The target was a cupin type-2 domain-containing protein from Chloroflexota.

Target sequence: MPTMQYVRREQSARARSESDIFIGQVSSQMLNANPQYRVSEVAFSAGGRTKWHTHTFHQVLVITEGRGVVATEDEERHVTPGDVLYIEPGTRHWHGAEPDAAMTHLSLNGEGETSW

Starting minibinder sequence: RHFTPEERARYEQARREFRQRLDQALREGLRPDEEGIQAFYRANGLDEIQQEAFYQVFLESMV

Here is the predicted structure of the unmutated complex.
């Protein structure tokens, strides 16, 4: 039985999302499917972003490419590769690319729901 | 998308159902690559509208 899963992040493996949680162009790829610890890559074209939303689960965002913004009701943080952000359950937030640059991050998501 | 009103209604209902099912599908071993997604479609007998609904829920869940 396998004890390790491997996937390489690749731009060609991303699929464009048409969810109404997004503004602008957003594409993504799920990198592993462990339901208690899901890892995905999300790529925002310049000006692309999520709407304000909440999760019932813990989330970590790891910025891997470009320049973006992660914002809560109390803070708007401009982010670049290497930044790591922990979003507590129930925190209203949004994230996306700067108006003039694309941005890519990993999402590490637990089990649960998203509301927007 | 080129849905009739009936197809749109089926699509939106399927999306609501899949939002509730996604975590369980992952627990049951849904693999996130193309082959795994196609195997899930076959195992559950999903038609074209259901497949599109599932795929969009799957992508949306990554935010």
């Amino acid at each position: 039985m396998p004890t390790m899963q491997y996937v390489r992040r690749e731009q060609s493996a991303r699929a464009r999302s048409e969810s109404d949680i997004f503004i602008g162009q957003v594409s993504s790829q799920m990198l592993n499917a462990n339901p208690q610890y899901r890892v995905s890559e999300v790529a925002f074209s310049a000006g692309g972003r999520t709407k304000w939303h909440t999760h019932t689960f813990h989330q970590v965002l790891v910025i891997t490419e470009g320049r973006g913004v992660v914002a809560t009701e109390d803070e708007e943080r401009h982010v670049t590769p290497g930044d790591v952000l922990y979003i507590e359950p129930g925190t209203r937030h949004w994230h996306g690319a700067e108006p003039d640059a694309a941005m890519t991050h990993l999402s590490l998501n637990g089990e649960g729901e998203t509301s927007w | 998308r080129h849905f009739t009103p009936e197809e749109r209604a089926r699509y939106e209902q399927a999306r609501r159902e899949f939002r509730q099912r996604l975590d369980q599908a992952l627990r049951e071993g849904l693999r996130p690559d193309e082959e795994g997604i196609q195997a899930f479609y076959r195992a559950n007998g999903l038609d074209e509208i259901q497949q599109e609904a599932f795929y969009q829920v799957f992508l949306e869940s990554m935010v």

All structures and binding effects described here were computed, and none was measured.

The first step made the binder substitutions Q56Y/S61D in helix 3, and predicted affinity fell. Q56 had rested against target E18 and hydrogen-bonded to its backbone, while the backbone of S61 had bonded to target N109. The variant could not be placed reliably on the target, so the effects of the bulky ring and the added charge remained unresolved.

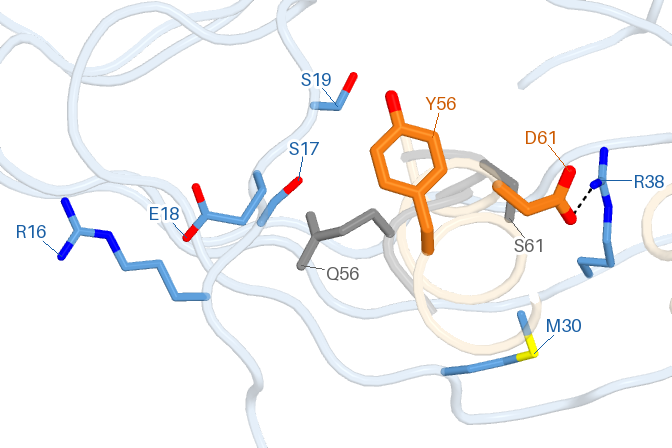
Q56Y/S61D near target R16, S17, E18, S19, M30 and R38, with old side chains in gray, new ones in orange and target residues in blue. Dashes in these pictures mark polar contacts in a single prediction; some don't hold up in repeat predictions, and the text doesn't count them.

With L26F, in helix 1, predicted affinity rose. The leucine had lain against target A33, P35 and R38; the phenylalanine kept A33 and R38 and reached M30 in place of P35, which binder R27 also ceased to touch. The larger ring probably covered this mostly nonpolar patch more fully. L26F was carried forward.

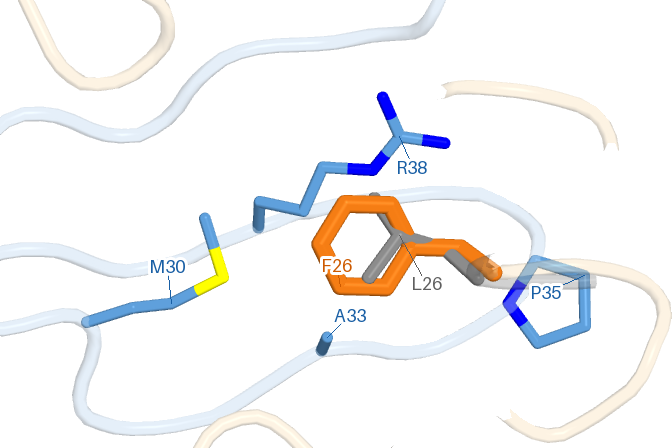
L26F with target M30, A33, P35 and R38.

R15K/Q56D/E60M was predicted to bind far worse than the best design so far. In helix 1, R15 had only grazed target S19. In helix 3, Q56 had bonded to the backbone of target E18, and E60 had bonded to target S19 and touched W116. No dependable binding pose emerged, and no single substitution could be blamed.

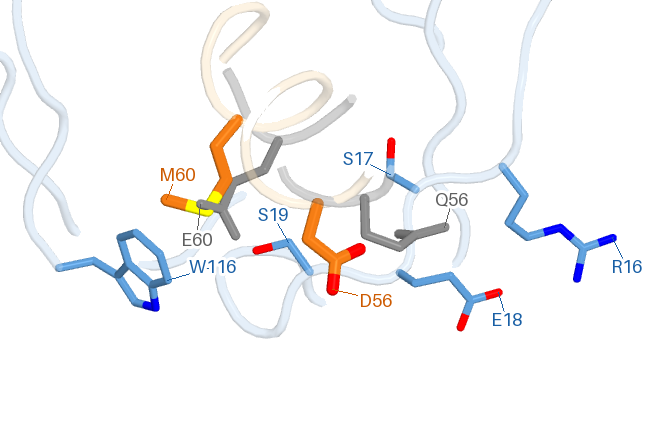
E60M and Q56D with target R16, S17, E18, S19 and W116.

F58Y, in helix 3, left predicted affinity about the same and was not retained. Both rings lay against target M30, and the added hydroxyl appeared to contribute little.

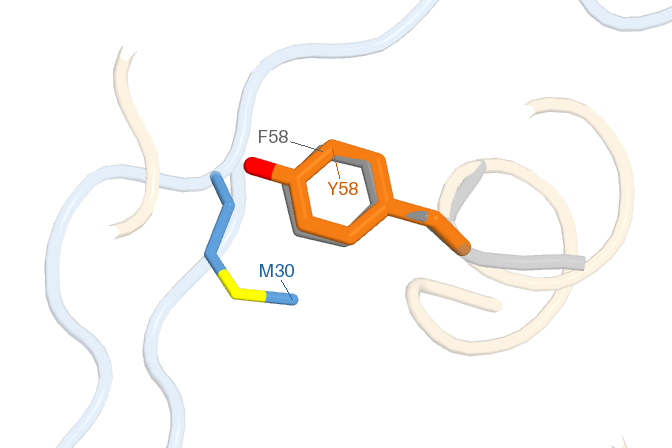
F58Y beside target M30.

The next step combined Q56D/F58W/E60M in helix 3, and predicted affinity increased. D56 exchanged the bond to target E18 for hydrogen bonds to S17 and S19, and touched I21. W58 kept target M30 and extended to A15. Whereas E60 had sat near the like charge of target D20, M60 nestled among target I21, F22, H53, T114 and W116, a largely hydrophobic and aromatic site that plausibly suited methionine better. Elsewhere, binder R15 engaged target W116 and binder R19 formed a salt bridge with target E113, although binder V63 lost a backbone bond to target N109.

Because Q56D/E60M had fared poorly alongside R15K and without F58W, its value evidently depended on context. All three substitutions were carried forward.

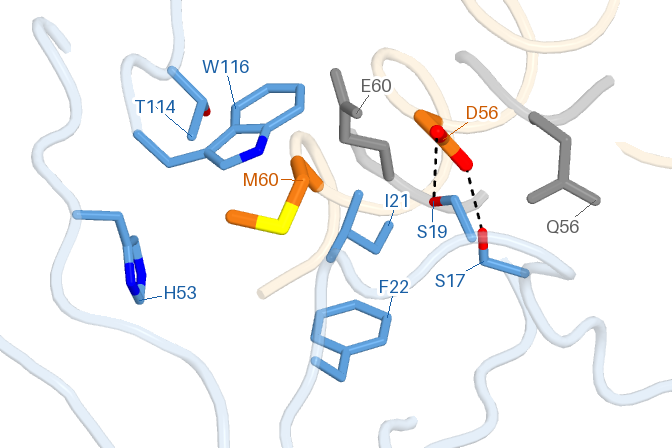
E60M and Q56D among target S17, S19, I21, F22, H53, T114 and W116.

R15K/R19G/L30F produced no appreciable change in predicted affinity and was set aside. K15 preserved the arginine's contact with target W116, including the hydrogen bond to its backbone. G19, also in helix 1, gave up the salt bridge to target E113, the bond to S115 and the contact with T114. In the binder's loop, L30 had brushed target A33, whereas F30 found no lasting partner.

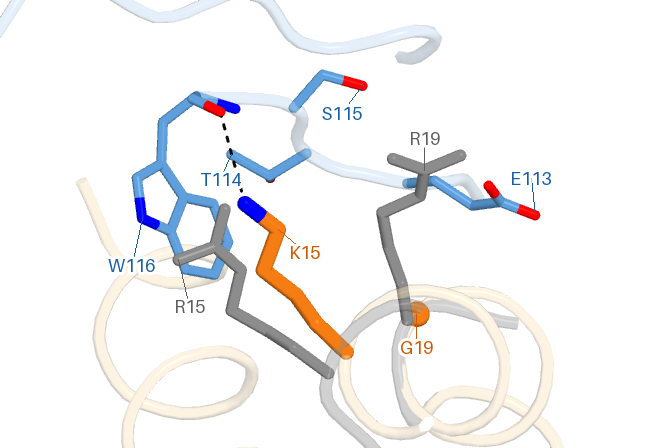
R19G and R15K with target E113, T114, S115 and W116.

When R19G was made alone, predicted affinity fell sharply. The arginine's interactions with target E113, T114 and S115 gave way to a backbone hydrogen bond to target R38. Binder R15 also lost its bond to target W116, and binder F26 and Y55 parted from target P35 and A15, respectively. These scattered losses suggested that the whole binder had shifted.

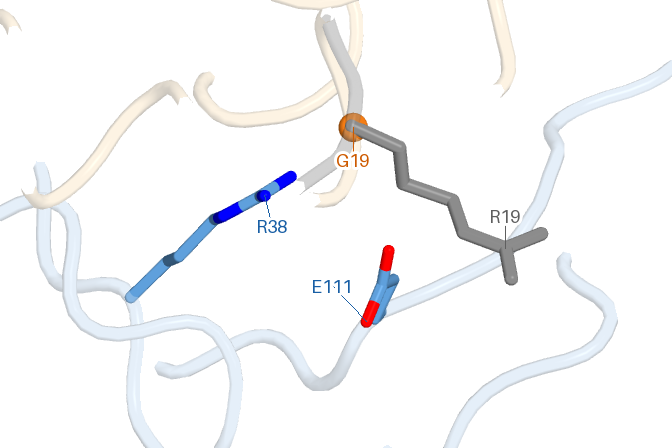
R19G with target R38 and E111, the old binder laid onto the new pose.

R15K/I49V caused a large decrease in predicted affinity. R15 had held target W116, while I49, in helix 3, had made no persistent target contact. The variant had no trustworthy pose, and since lysine had maintained the W116 interaction in another setting, the contacts did not explain the decrease.

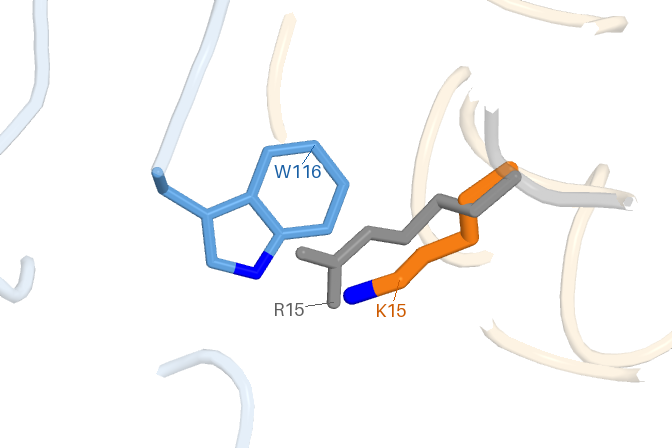
R15K beside target W116, the variant laid onto the earlier design's pose.

The pair R15K/R19G was predicted to bind better and became the best design so far. K15 still lay against target W116 and bonded to its backbone, while G19 only grazed target E113. Binder M60 gained a backbone hydrogen bond to target T114, and binder Y55 lost contact with target A15.

Removing the long R19 side chain may have let the binder settle against this target loop, but the benefit appeared only with lysine at position 15. Comparison with R15K/R19G/L30F further implied that L30F had cancelled the gain.

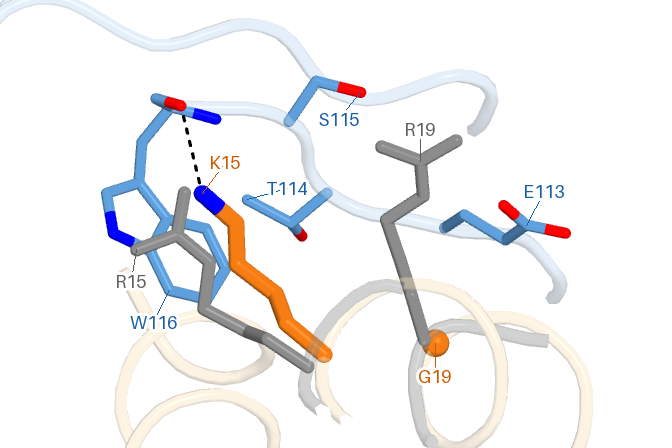
R19G and R15K alongside target E113, T114, S115 and W116.

With Q20E/R31E, predicted affinity dropped steeply. Q20, in helix 1, had lightly touched target E113, and E20 brought a like charge close to it. Binder loop position 31 had no stable contact in either form. Binder K15 and D56 lost their bonds to target W116 and S17, respectively, and binder V57 came away from W116. Repulsion may have contributed, but this step did not separate the two substitutions.

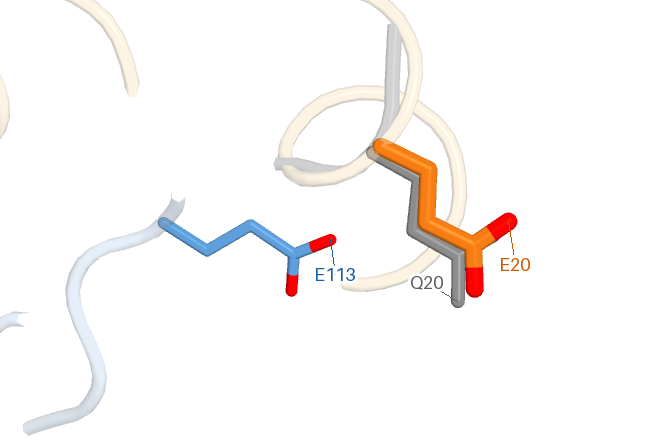
Q20E beside target E113.

Q13A, in helix 1, lowered predicted affinity. Neither glutamine nor alanine consistently touched the target, so the contacts offered no explanation.

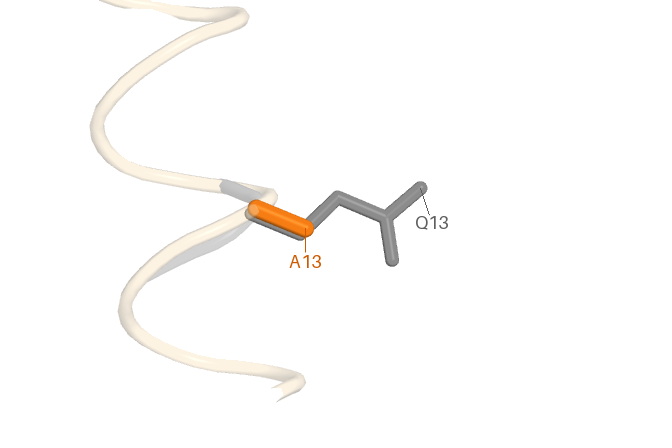
Q13A, with no target residue close enough to be drawn.

After E28D, also in helix 1, predicted affinity was essentially unchanged. The substitution shortened the side chain while preserving its charge, at a position without sustained target contact. It was not kept.

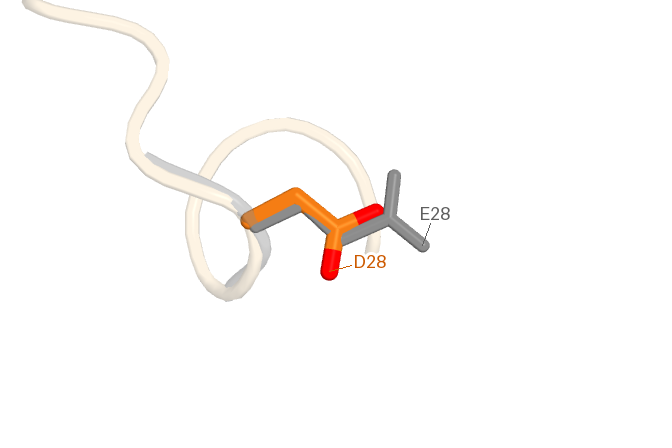
E28D, with no target residue near enough to be shown.

The variant H2N/Q20E/I49V was predicted to bind much worse. Binder positions 2, in the N-terminal loop, and 49 had no regular partners before or after. E20 skimmed target P35, whereas Q20 had skimmed E113. Binder F26, D56 and V57 lost their respective interactions with target P35, S17 and W116, consistent with a displaced binder.

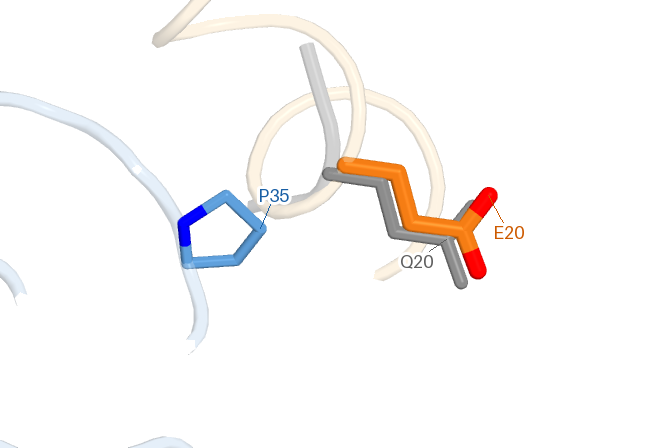
Q20E with target P35, the old binder laid onto the new pose.

Q20E/I49V, without the substitution at position 2, decreased predicted affinity greatly. The original residues had made little or no target contact, and the variant could not be positioned with confidence. H2N was therefore unnecessary for a large loss. An acid near target E113 remained a plausible cause, although neither Q20E nor I49V had been tested alone.

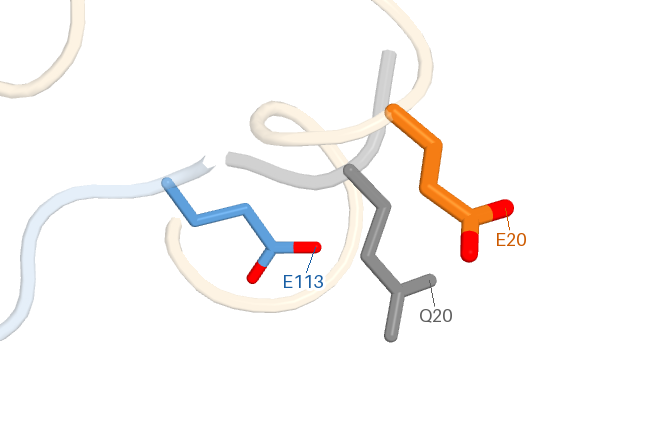
Q20E with target E113, the variant laid onto the earlier design's pose.

With E28D/R31E/I49V, predicted affinity decreased. None of these positions held the target directly, before or after. Nevertheless, binder D56 lost its bond to target S17, and binder V57 and L59 separated from target W116 and A15, respectively, pointing to an indirect effect on the seating of helix 3.

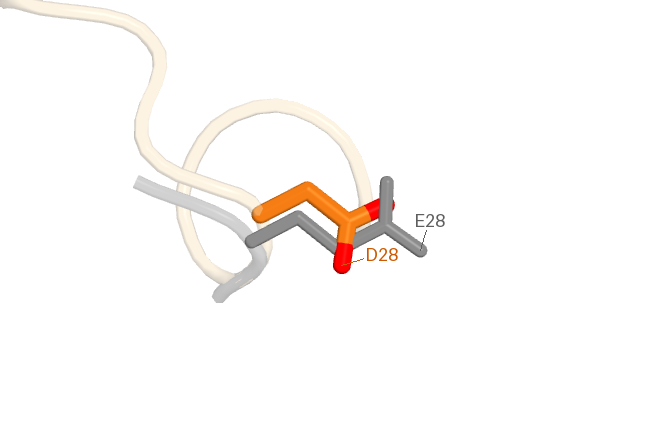
E28D, with no target residue within drawing range.

The following step introduced R27I/D56L/L59F, and predicted affinity fell by a wide margin. In helix 1, R27 had touched target P35 and formed a salt bridge with E111. In helix 3, D56 had bonded to target S17 and S19, and L59 had fitted among target A15, R16, S17, I21 and F22. Isoleucine and leucine could not supply those polar interactions, and phenylalanine may have crowded the L59 site. With no reliable pose for the variant, these explanations remained conjectural.

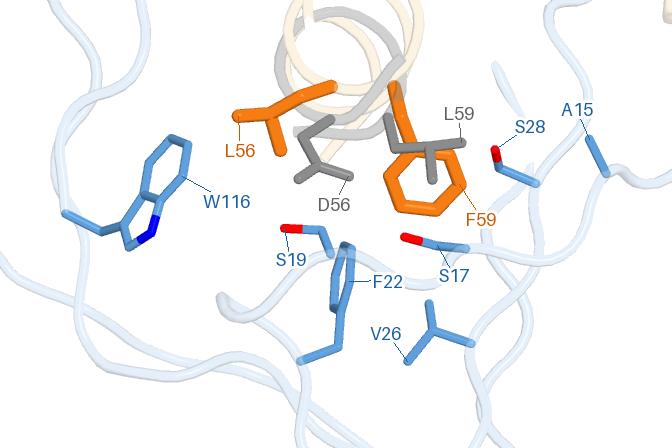
L59F and D56L with target A15, S17, S19, F22, V26, S28 and W116.

A9R, in helix 1, was predicted to bind about as well as the best design so far and was not adopted. Like the alanine, the longer, positively charged arginine found no lasting partner on the target.

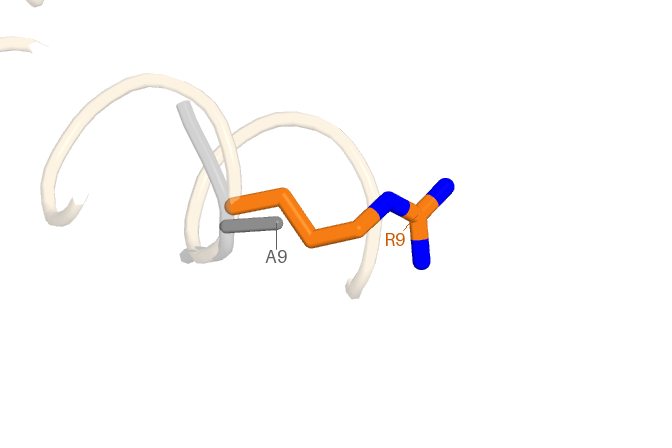
A9R, with no target residue close enough to appear.

When R31E was made by itself, predicted affinity decreased sharply. Neither residue at this loop position steadily engaged the target, yet binder D56, V57 and L59 again lost their respective interactions with target S17, W116 and A15. The charge reversal may have acted through the binder's conformation or through longer-range electrostatics. It could have accounted for the earlier result with Q20E/R31E, although the contacts did not show why the loss was milder with E28D/R31E/I49V.

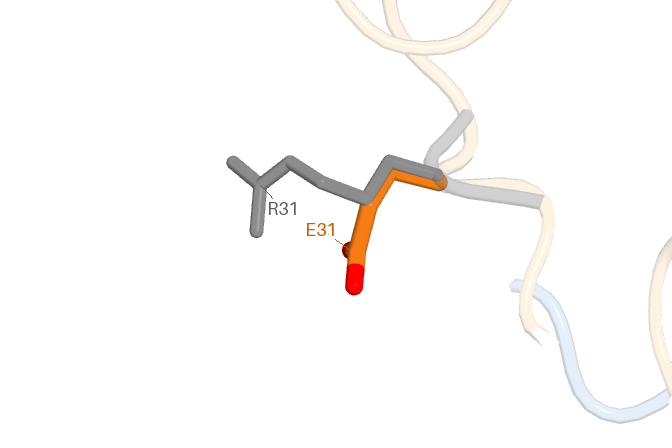
R31E, with no target residue near enough to be drawn.

L22M/E52S/D56K was predicted to bind far worse. L22, in helix 1, and E52, in helix 3, had only brushed target R38 and S19, respectively, whereas D56 had bonded to target S17 and S19 and lain against I21 and W116. Replacing that short hydrogen-bond acceptor with a long, positively charged side chain seemed the likeliest cause, but the variant's placement was uncertain and the substitutions were not separated.

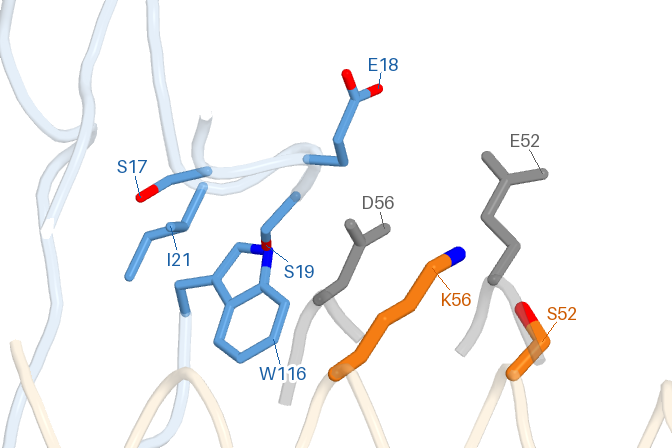
D56K and E52S with target S17, E18, S19, I21 and W116.

The best design overall carried R15K/R19G/L26F/Q56D/F58W/E60M. It was predicted to bind far better than the starting minibinder, and its interface was modelled with confidence.

Final minibinder sequence: RHFTPEERARYEQAKREFGQRLDQAFREGLRPDEEGIQAFYRANGLDEIQQEAFYDVWLMSMV

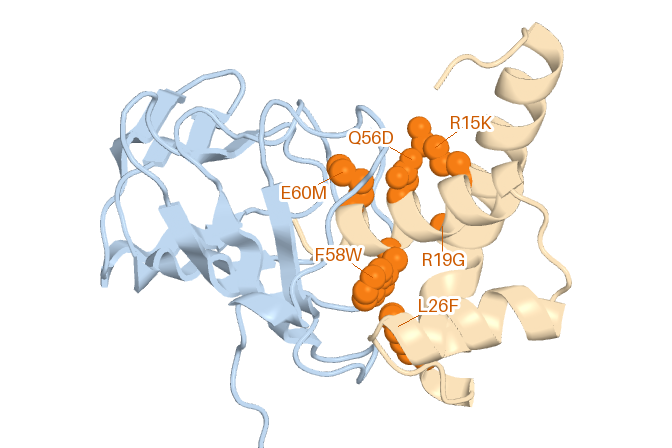
The whole final complex, with the target in pale blue, the binder in pale orange and the side chains that differ from the start as orange spheres.

Taken together, the predictions favored a binder that presented a mostly hydrophobic surface at the end of helix 3. Binder M60 occupied the site formed by target I21, F22, H53, T114 and W116, supported by V57 against target W116 and L59 against target A15, I21 and F22. An aromatic ring at binder position 58 covered target M30, and a short acceptor, D56, bonded to target S17 and S19; the gains at positions 56, 58 and 60 were established only as a set. The binder's unchanged C-terminal residues added backbone hydrogen bonds, from S61 to target N109, from M62 to target S107, and from V63 to target H53, Q59 and H95.

On helix 1, the predictions favored phenylalanine at position 26, lying over target M30, A33, P35 and R38 and flanked by salt bridges from binder D23 to target R38 and from binder R27 to target E111. Lysine at position 15, against target W116, and glycine at position 19 helped only as a pair. The computed results argued against making either change without the other, and against R31E and Q13A, even though those two positions lacked steady target contact. On evidence from combinations alone, they also disfavored an acid at binder position 20 or 61, tyrosine, leucine or lysine at position 56, a bulkier residue at position 59, and removal of the R27 salt bridge.